# Side-chain chemistry of a minibinder against a Prevotella BFN domain protein

This site on a BFN domain-containing protein from Prevotella poses a mixed chemical problem. An exposed strand offers backbone hydrogen bonds, while the neighboring helices present hydrophobic side chains among charged ones. A binder has to accommodate both surfaces at once.

Target sequence: MDKTRLIFDNATEIAGNKEIGILSLTDLDKTRQLSIVCERNVALEIDKRKSPEPVNDNLLPEVLVKLLTKNTNSIFEILITDIVDGQYKVYVFNADTLDYTPIRASDAVLLSMVADIPIFISETLMRQQSVEYTGKKTGVTVPINAISIPMLEESLKKAIDSENYEMASKLRDEINKRKKDS

Starting binder, 68 residues: QEEEEDEEEEVLPGPVEVDDGDPNTEVLSARVYRNKRGIVRANLFIKKDGQTYFHVFELSPEEVKRIQ

The predicted pose of the binder on its target:
Amino acid sequence: MDKTRLIFDNATEIAGNKEIGILSLTDLDKTRQLSIVCERNVALEIDKRKSPEPVNDNLLPEVLVKLLTKNTNSIFEILITDIVDGQYKVYVFNADTLDYTPIRASDAVLLSMVADIPIFISETLMRQQSVEYTGKKTGVTVPINAISIPMLEESLKKAIDSENYEMASKLRDEINKRKKDS
Amino acid sequence: QEEEEDEEEEVLPGPVEVDDGDPNTEVLSARVYRNKRGIVRANLFIKKDGQTYFHVFELSPEEVKRIQ
């Protein structure tokens, strides 16, 4: 499988929506950007670990990785293979046992940072889902097909509550499209 | 609740254009707001090449003056 190495670039929030975070990853040359939508709390935990300031060693991710590395010398890779219903399908691959373990996309980014495990995406999926990386503070662009149904529904509720009926209509159209395709 | 600095404090007038060099980019909806830190952002739904994207960006102080 042709694959592209990704690196974590930054975590961003959708202002006006306290429940959604966006993780931005790039290829090594910073020509393309891939955005992963997740819960805001998870994005904040990931962003803390990009800082040169250390996080506490006694947090659960750090403890679990320490226990793992003391008990195996296996080589792991993280593989993003597909997107279904707005959720990336991600696996932790053990190159020594050839086992694949499914993992939530945001947790995969966190694991990659804590355990220094490389993340790869299929080249086809990278081409379909990524956008040009500009290097500017222009913002974040996420394809709507990379947003989960629960998050689309929460955004729909907020759009209606804010009387943003044009946005609500677009969100409803996407939700209905996914129900028809499933 | 925990990250009040990104909370929407004031909705501002639009419209806001996307300057990405692509004349085919269509703005489907836009919401411009100021958060509690005074930073102005735009939340857009845009269409490019038959696909819909959620697009968020921050306005510079100069850009904010132009829409007020």

The binder's third strand pairs with the target, with Thr52, Phe54 and Val56 bonding to the backbone of target Ile144, Val142 and Val140. From the second strand, binder Phe45 reaches target Ile144 and the helical residues Met167, Lys170 and Leu171.

All structures and outcomes here are computed rather than measured, so real binding may differ. Every mutation is in the binder, and each variant is built on and compared with the baseline, the best design so far.

## 1. H55F

H55F is predicted to be severely damaging. On the third strand, His55 hydrogen-bonds to target Thr141, whereas the phenylalanine variant cannot be placed reliably. Phenylalanine keeps a ring but lacks polar side-chain atoms, so losing that bond is a plausible cause.

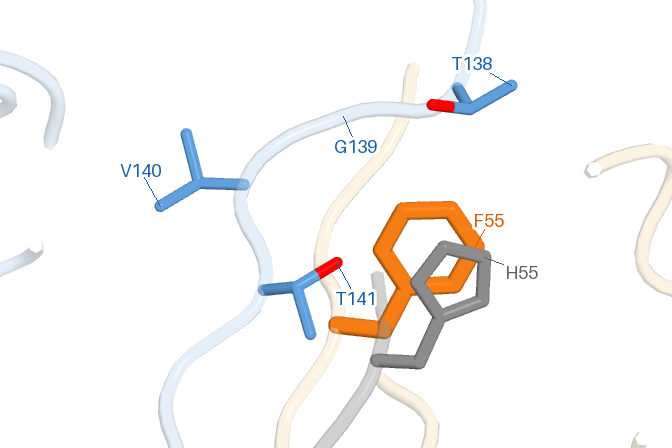
H55F, with the old side chain in gray, the new one in orange and target Thr138 through Thr141 in blue. Throughout, dashed lines are the polar contacts of just the one model drawn; only those that persist from model to model count as bonds in the text.

## 2. H55L

Predicted affinity is far lower with H55L. Leucine cannot replace the histidine's bond to target Thr141 either, and no dependable binding mode emerges. With aromatic and aliphatic replacements faring alike, this position appears to need polarity.

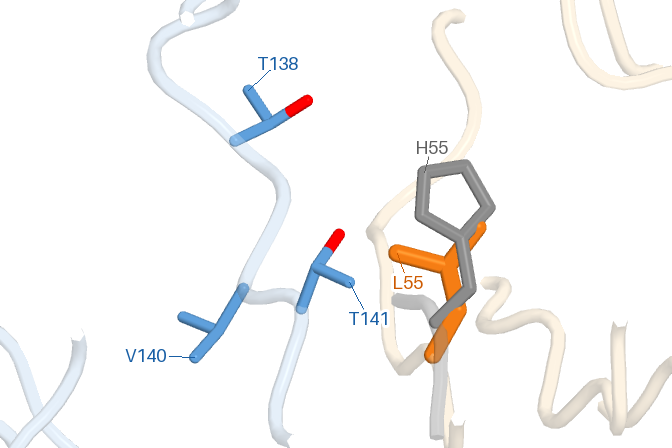
H55L beside target Thr138, Val140 and Thr141.

## 3. E3Q

E3Q is predicted to be tolerated, without a gain that would change the baseline. Glu3, in the binder's N-terminal loop, only grazes target Arg40, and neutral glutamine makes no lasting contact. The charge seems to contribute little.

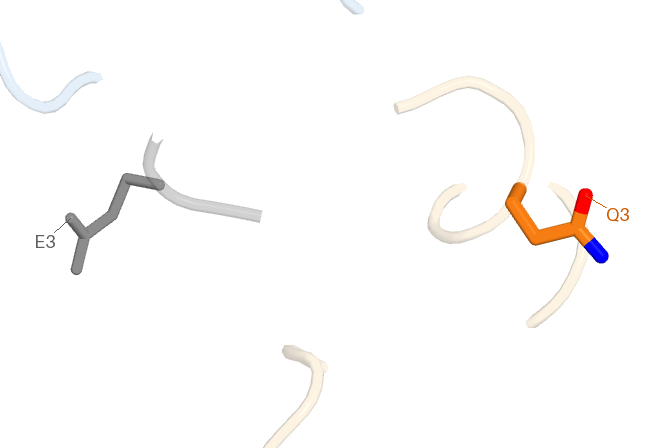
E3Q, with the old binder superimposed on the new pose.

## 4. Y33S

Y33S performs about as well as the baseline in silico and is not retained. Tyr33 on the first strand rests against target Ala15, while the smaller serine has no steady partner. That packing appears dispensable.

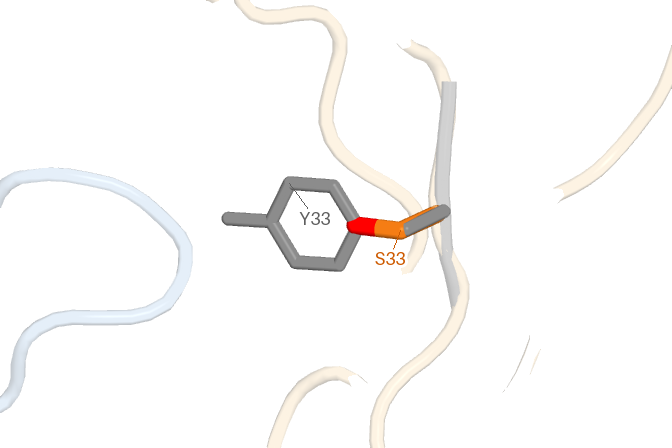
Y33S, with the old binder overlaid on the new pose.

## 5. Y53T

Y53T is predicted to impair binding. Tyr53 on the third strand covers target Val131, Thr141, Val142 and Pro143, and with threonine the binder's placement becomes uncertain. Threonine generally suits strands, but is probably too small to span this surface.

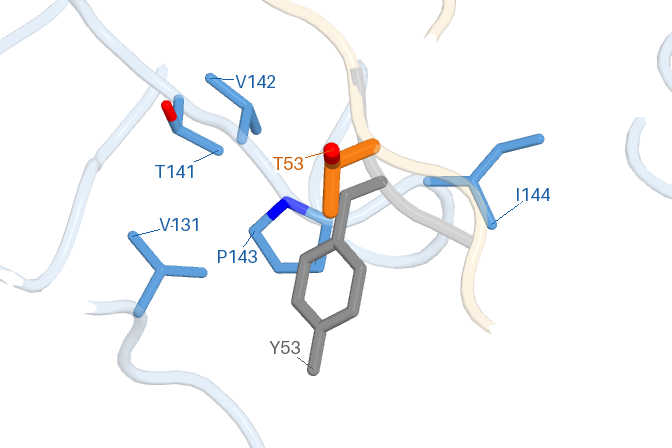
Y53T with target Val131 and Thr141 through Ile144.

## 6. E58H

The E58H variant underperforms in silico. Glu58, on the third strand, merely brushes target Thr138, yet histidine leaves the complex poorly defined. A negative charge may be useful near target Lys137, although the direct contacts do not explain the loss.

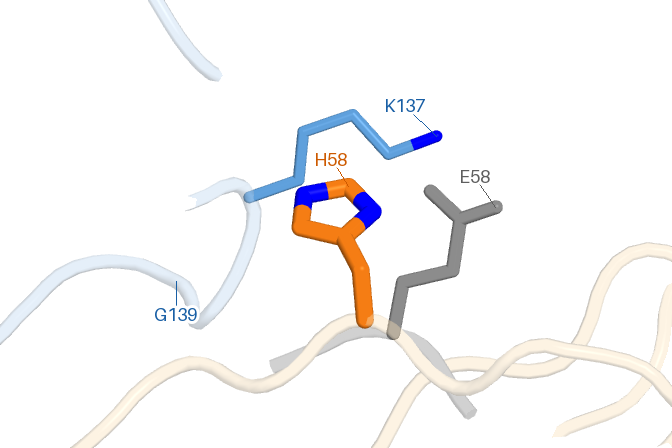
E58H laid onto the earlier pose, near target Lys137 and Gly139.

## 7. D6L, E8K and R31P

Together, D6L, E8K and R31P are predicted to be damaging. In the binder's loop, Asp6 skims target Ala15 and Gly16, and Glu8 has no stable partner. First-strand Arg31 lightly touches target Ser162 and Asn164. The variant has no reliable placement. Proline could disrupt the strand by removing a backbone hydrogen-bond donor, but its effect cannot be separated from the loop changes.

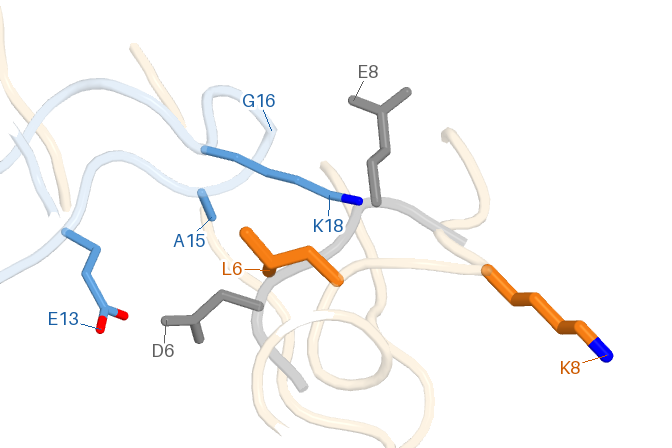
D6L and E8K laid onto the earlier pose, with target Glu13, Ala15, Gly16 and Lys18.

## 8. V56L

V56L lowers predicted affinity. Binder Val56 pairs with target Val140 through its backbone, which leucine could also do, yet the variant does not dock convincingly. Valine's beta-branched shape may support the strand better, or the longer leucine may crowd the interface.

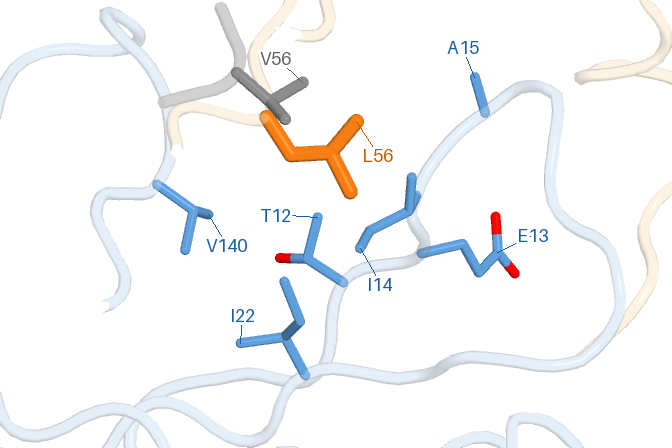
V56L laid onto the earlier pose, with target Ile14, Ile22 and Val140.

## 9. Q1W

Q1W is predicted to improve binding and becomes the baseline. The terminal Gln1 has no persistent contact, whereas tryptophan lies against target Ala11, Thr12, Glu13, Arg40, Ala43 and Leu44 and hydrogen-bonds to Asp47. Its broad ring and polar NH plausibly suit this mixed patch. Binder Arg31 also gains a bond to the backbone of target Ser162.

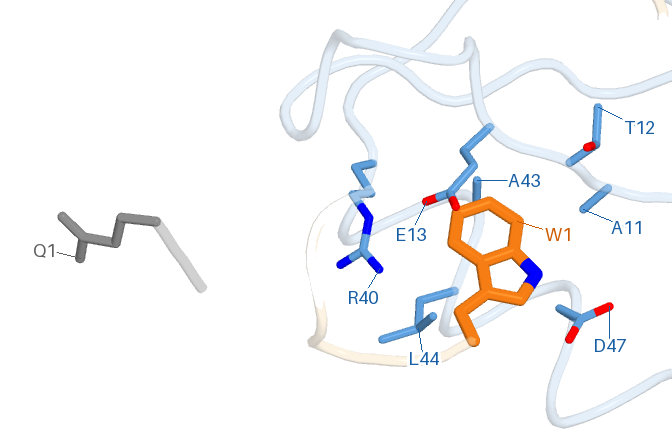
Q1W, with the old binder laid onto the new pose, near target Glu13, Arg40, Leu44 and Asp47.

## 10. S29K

S29K is predicted to impair binding sharply. Ser29 on the first strand sits against target Glu166. Although lysine could in principle form a salt bridge there, the variant finds no credible pose. Crowding or repulsion from nearby target Lys170 may outweigh the attraction.

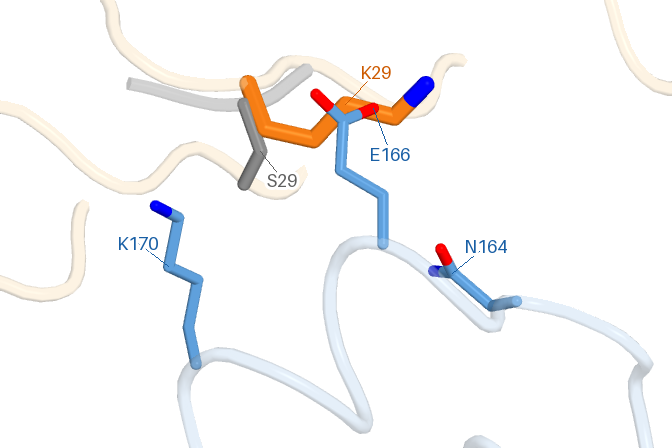
S29K laid onto the earlier pose, beside target Asn164, Glu166 and Lys170.

## 11. T52A

Predicted affinity is lower for T52A. Alanine preserves both the backbone bond and the packing with target Ile144, so local contacts do not explain the drop. Elsewhere, binder Phe54 trades target Ile14 for Ile144, Ile147 and Leu171, and binder Phe45 loses Leu171. Threonine may help hold the third strand in position.

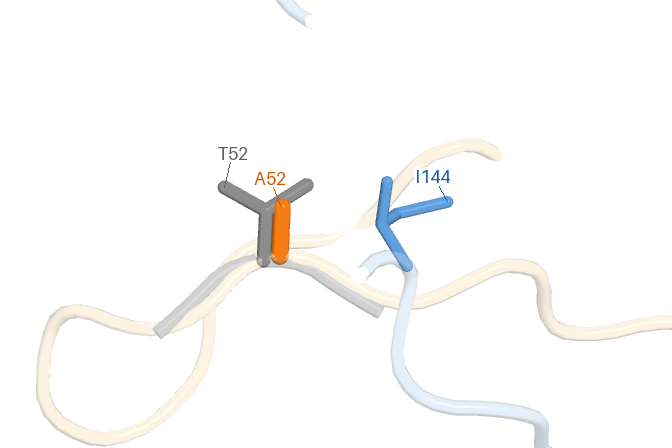
T52A next to target Ile144.

## 12. E2D, F45R and H55F

The combination of E2D, F45R and H55F greatly underperforms in silico, with no well-defined complex. Binder loop residue Glu2 has no steady contact to lose. F45R puts a charge where phenylalanine meets target Ile144, Met167, Lys170 and Leu171. H55F removes a side chain now bonded to target Thr141 and the Val140 backbone. Since H55F alone is already very damaging in silico, the cost of the others is unknown.

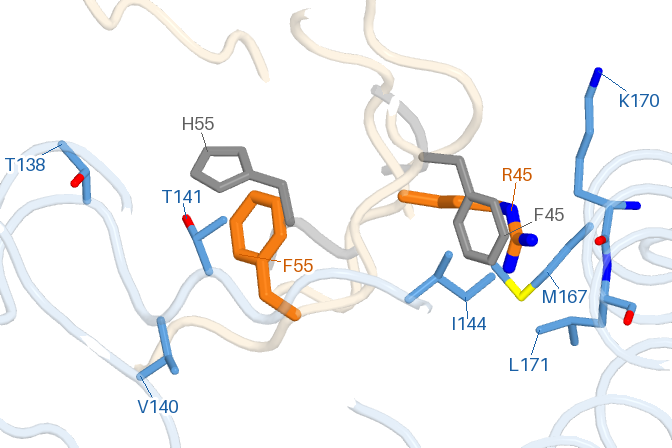
F45R and H55F with target Val140, Thr141, Ile144, Met167 and Leu171.

## 13. E5N

E5N leaves predicted affinity essentially unchanged, and the baseline stands. Binder loop residue Glu5 has a marginal contact with target Lys18 that asparagine does not maintain. Binder Asn43 gains a bond to the backbone of target Ala15, without net benefit.

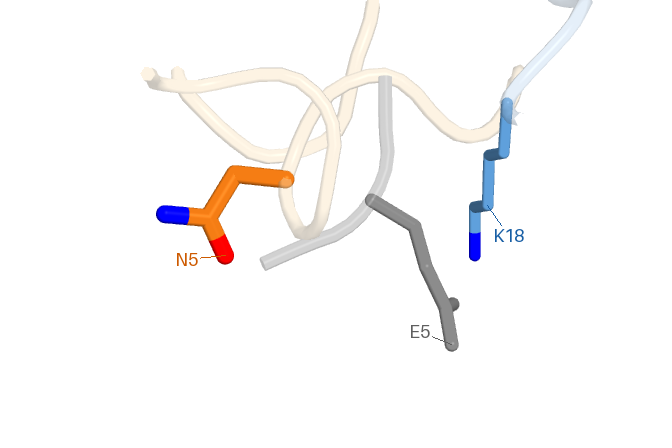
E5N near target Lys18.

## 14. H55R

H55R is predicted to be advantageous and joins Q1W in the baseline. Arginine keeps the hydrogen bond to target Thr141, though not histidine's bond to the Val140 backbone. Set against phenylalanine and leucine, this supports a need for hydrogen bonding here.

The pose also shifts, which may contribute to the gain. Binder Leu28 now meets target Met167 and bonds through its backbone to Asn164. Binder Arg31 moves from target Ser162 and Asn164 to Lys158, and binder Ser29 leaves target Glu166.

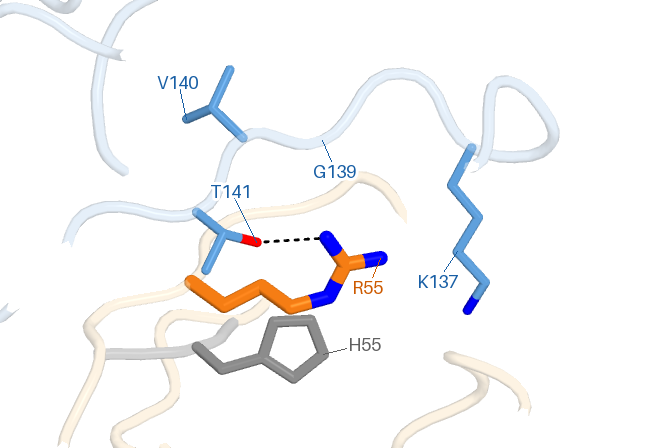
H55R with target Lys137, Gly139, Val140 and Thr141.

## 15. W1Q, V18P and F45W

The variant with W1Q, V18P and F45W outperforms the baseline in silico and replaces it. Binder Trp1 has by now lost its steady contacts, and neither loop position, 1 or 18, holds the target before or after mutation. Trp45 keeps phenylalanine's contacts with target Ser155, Met167 and Leu171 and exchanges Ile147 for Ile144. Binder Asp19 also reaches target Lys136, and the binder's Glu58 backbone bonds to target Thr138. The larger ring may fill the hydrophobic patch better, but the gain belongs to the combination.

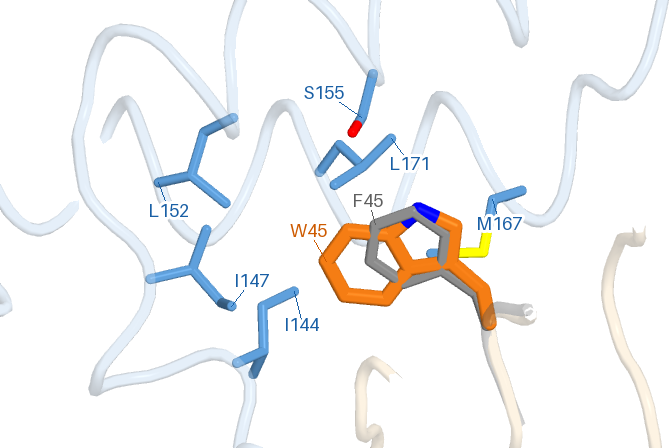
F45W among target Ile144, Ile147, Ser155, Met167 and Leu171.

## 16. Y33I

Y33I is predicted to be neutral and is not carried forward. Isoleucine still touches target Ala15 but gives up tyrosine's contact with Gly16 and hydrogen bond to Lys158. Binder Glu8 also releases target Ala15 and Gly16, and binder Arg41 loses its bond to the target's Glu13 backbone. This edge of the interface again seems forgiving.

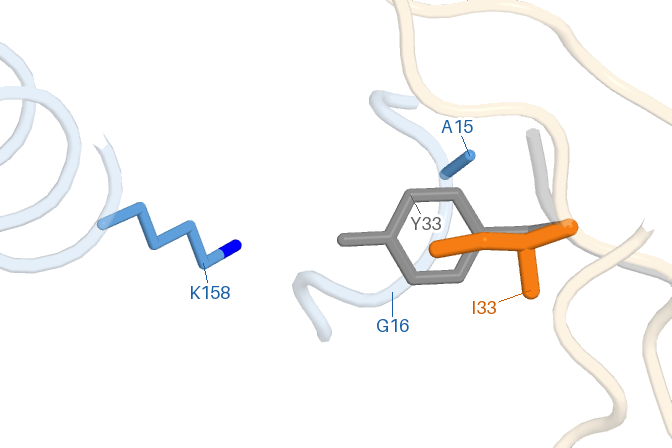
Y33I beside target Ala15, Gly16 and Lys158.

## 17. W45L

W45L is predicted to impair binding, so tryptophan stays. Leucine touches target Met167 and Lys170 but gives up Ile144, Ser155 and Leu171, suggesting that it is too small to bridge the patch. The salt bridge from binder Asp19 to target Lys136 and the bond from binder Leu28 to target Asn164 also disappear. New contacts from binder Ser29 and Arg31 evidently do not compensate.

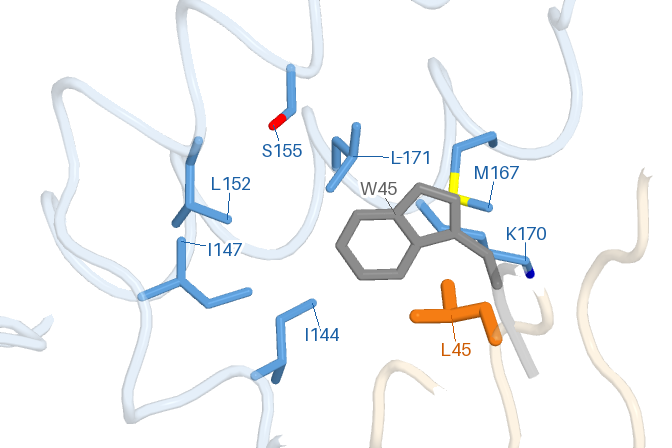
W45L among target Ile144, Ser155, Met167, Lys170 and Leu171.

## The final design and what this target wants

The best design is variant 15, which carries V18P, F45W and H55R relative to the start, with glutamine restored at position 1. It far outperforms the starting binder in silico, and its interface is modelled with confidence.

Final binder: QEEEEDEEEEVLPGPVEPDDGDPNTEVLSARVYRNKRGIVRANLWIKKDGQTYFRVFELSPEEVKRIQ

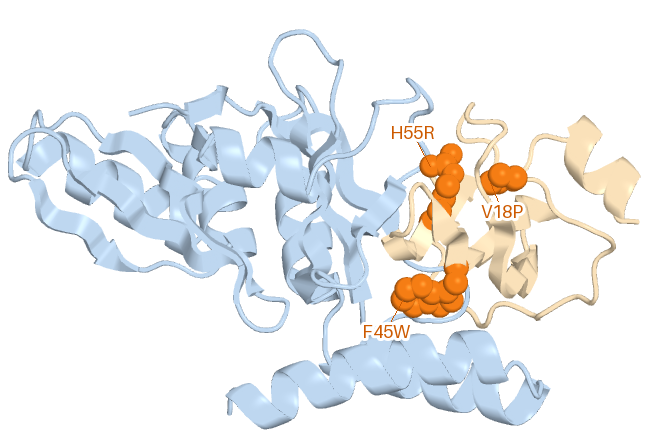
The final complex, with the target in pale blue, the binder in pale orange and the V18P, F45W and H55R side chains as orange spheres.

The predictions favor a binder strand paired with target Val140 through Ile144. Along it, they prefer beta-branched residues at 52 and 56, a broad aromatic at 53, and a hydrogen-bonding side chain at 55 facing target Thr141, with arginine the best of those tried. Binder Phe54 covers target Ile14, Ile147 and Met151, though no variant tests it. At binder position 45, a large aromatic is favored against target Ile144, Met167 and Leu171.

Binder positions 3, 5 and 33 accept the replacements tried, and the contacts made by Trp1 do not persist. The predictions argue against nonpolar residues at 55, smaller side chains at 45, 52 or 53, leucine at 56, histidine at 58 and lysine at 29.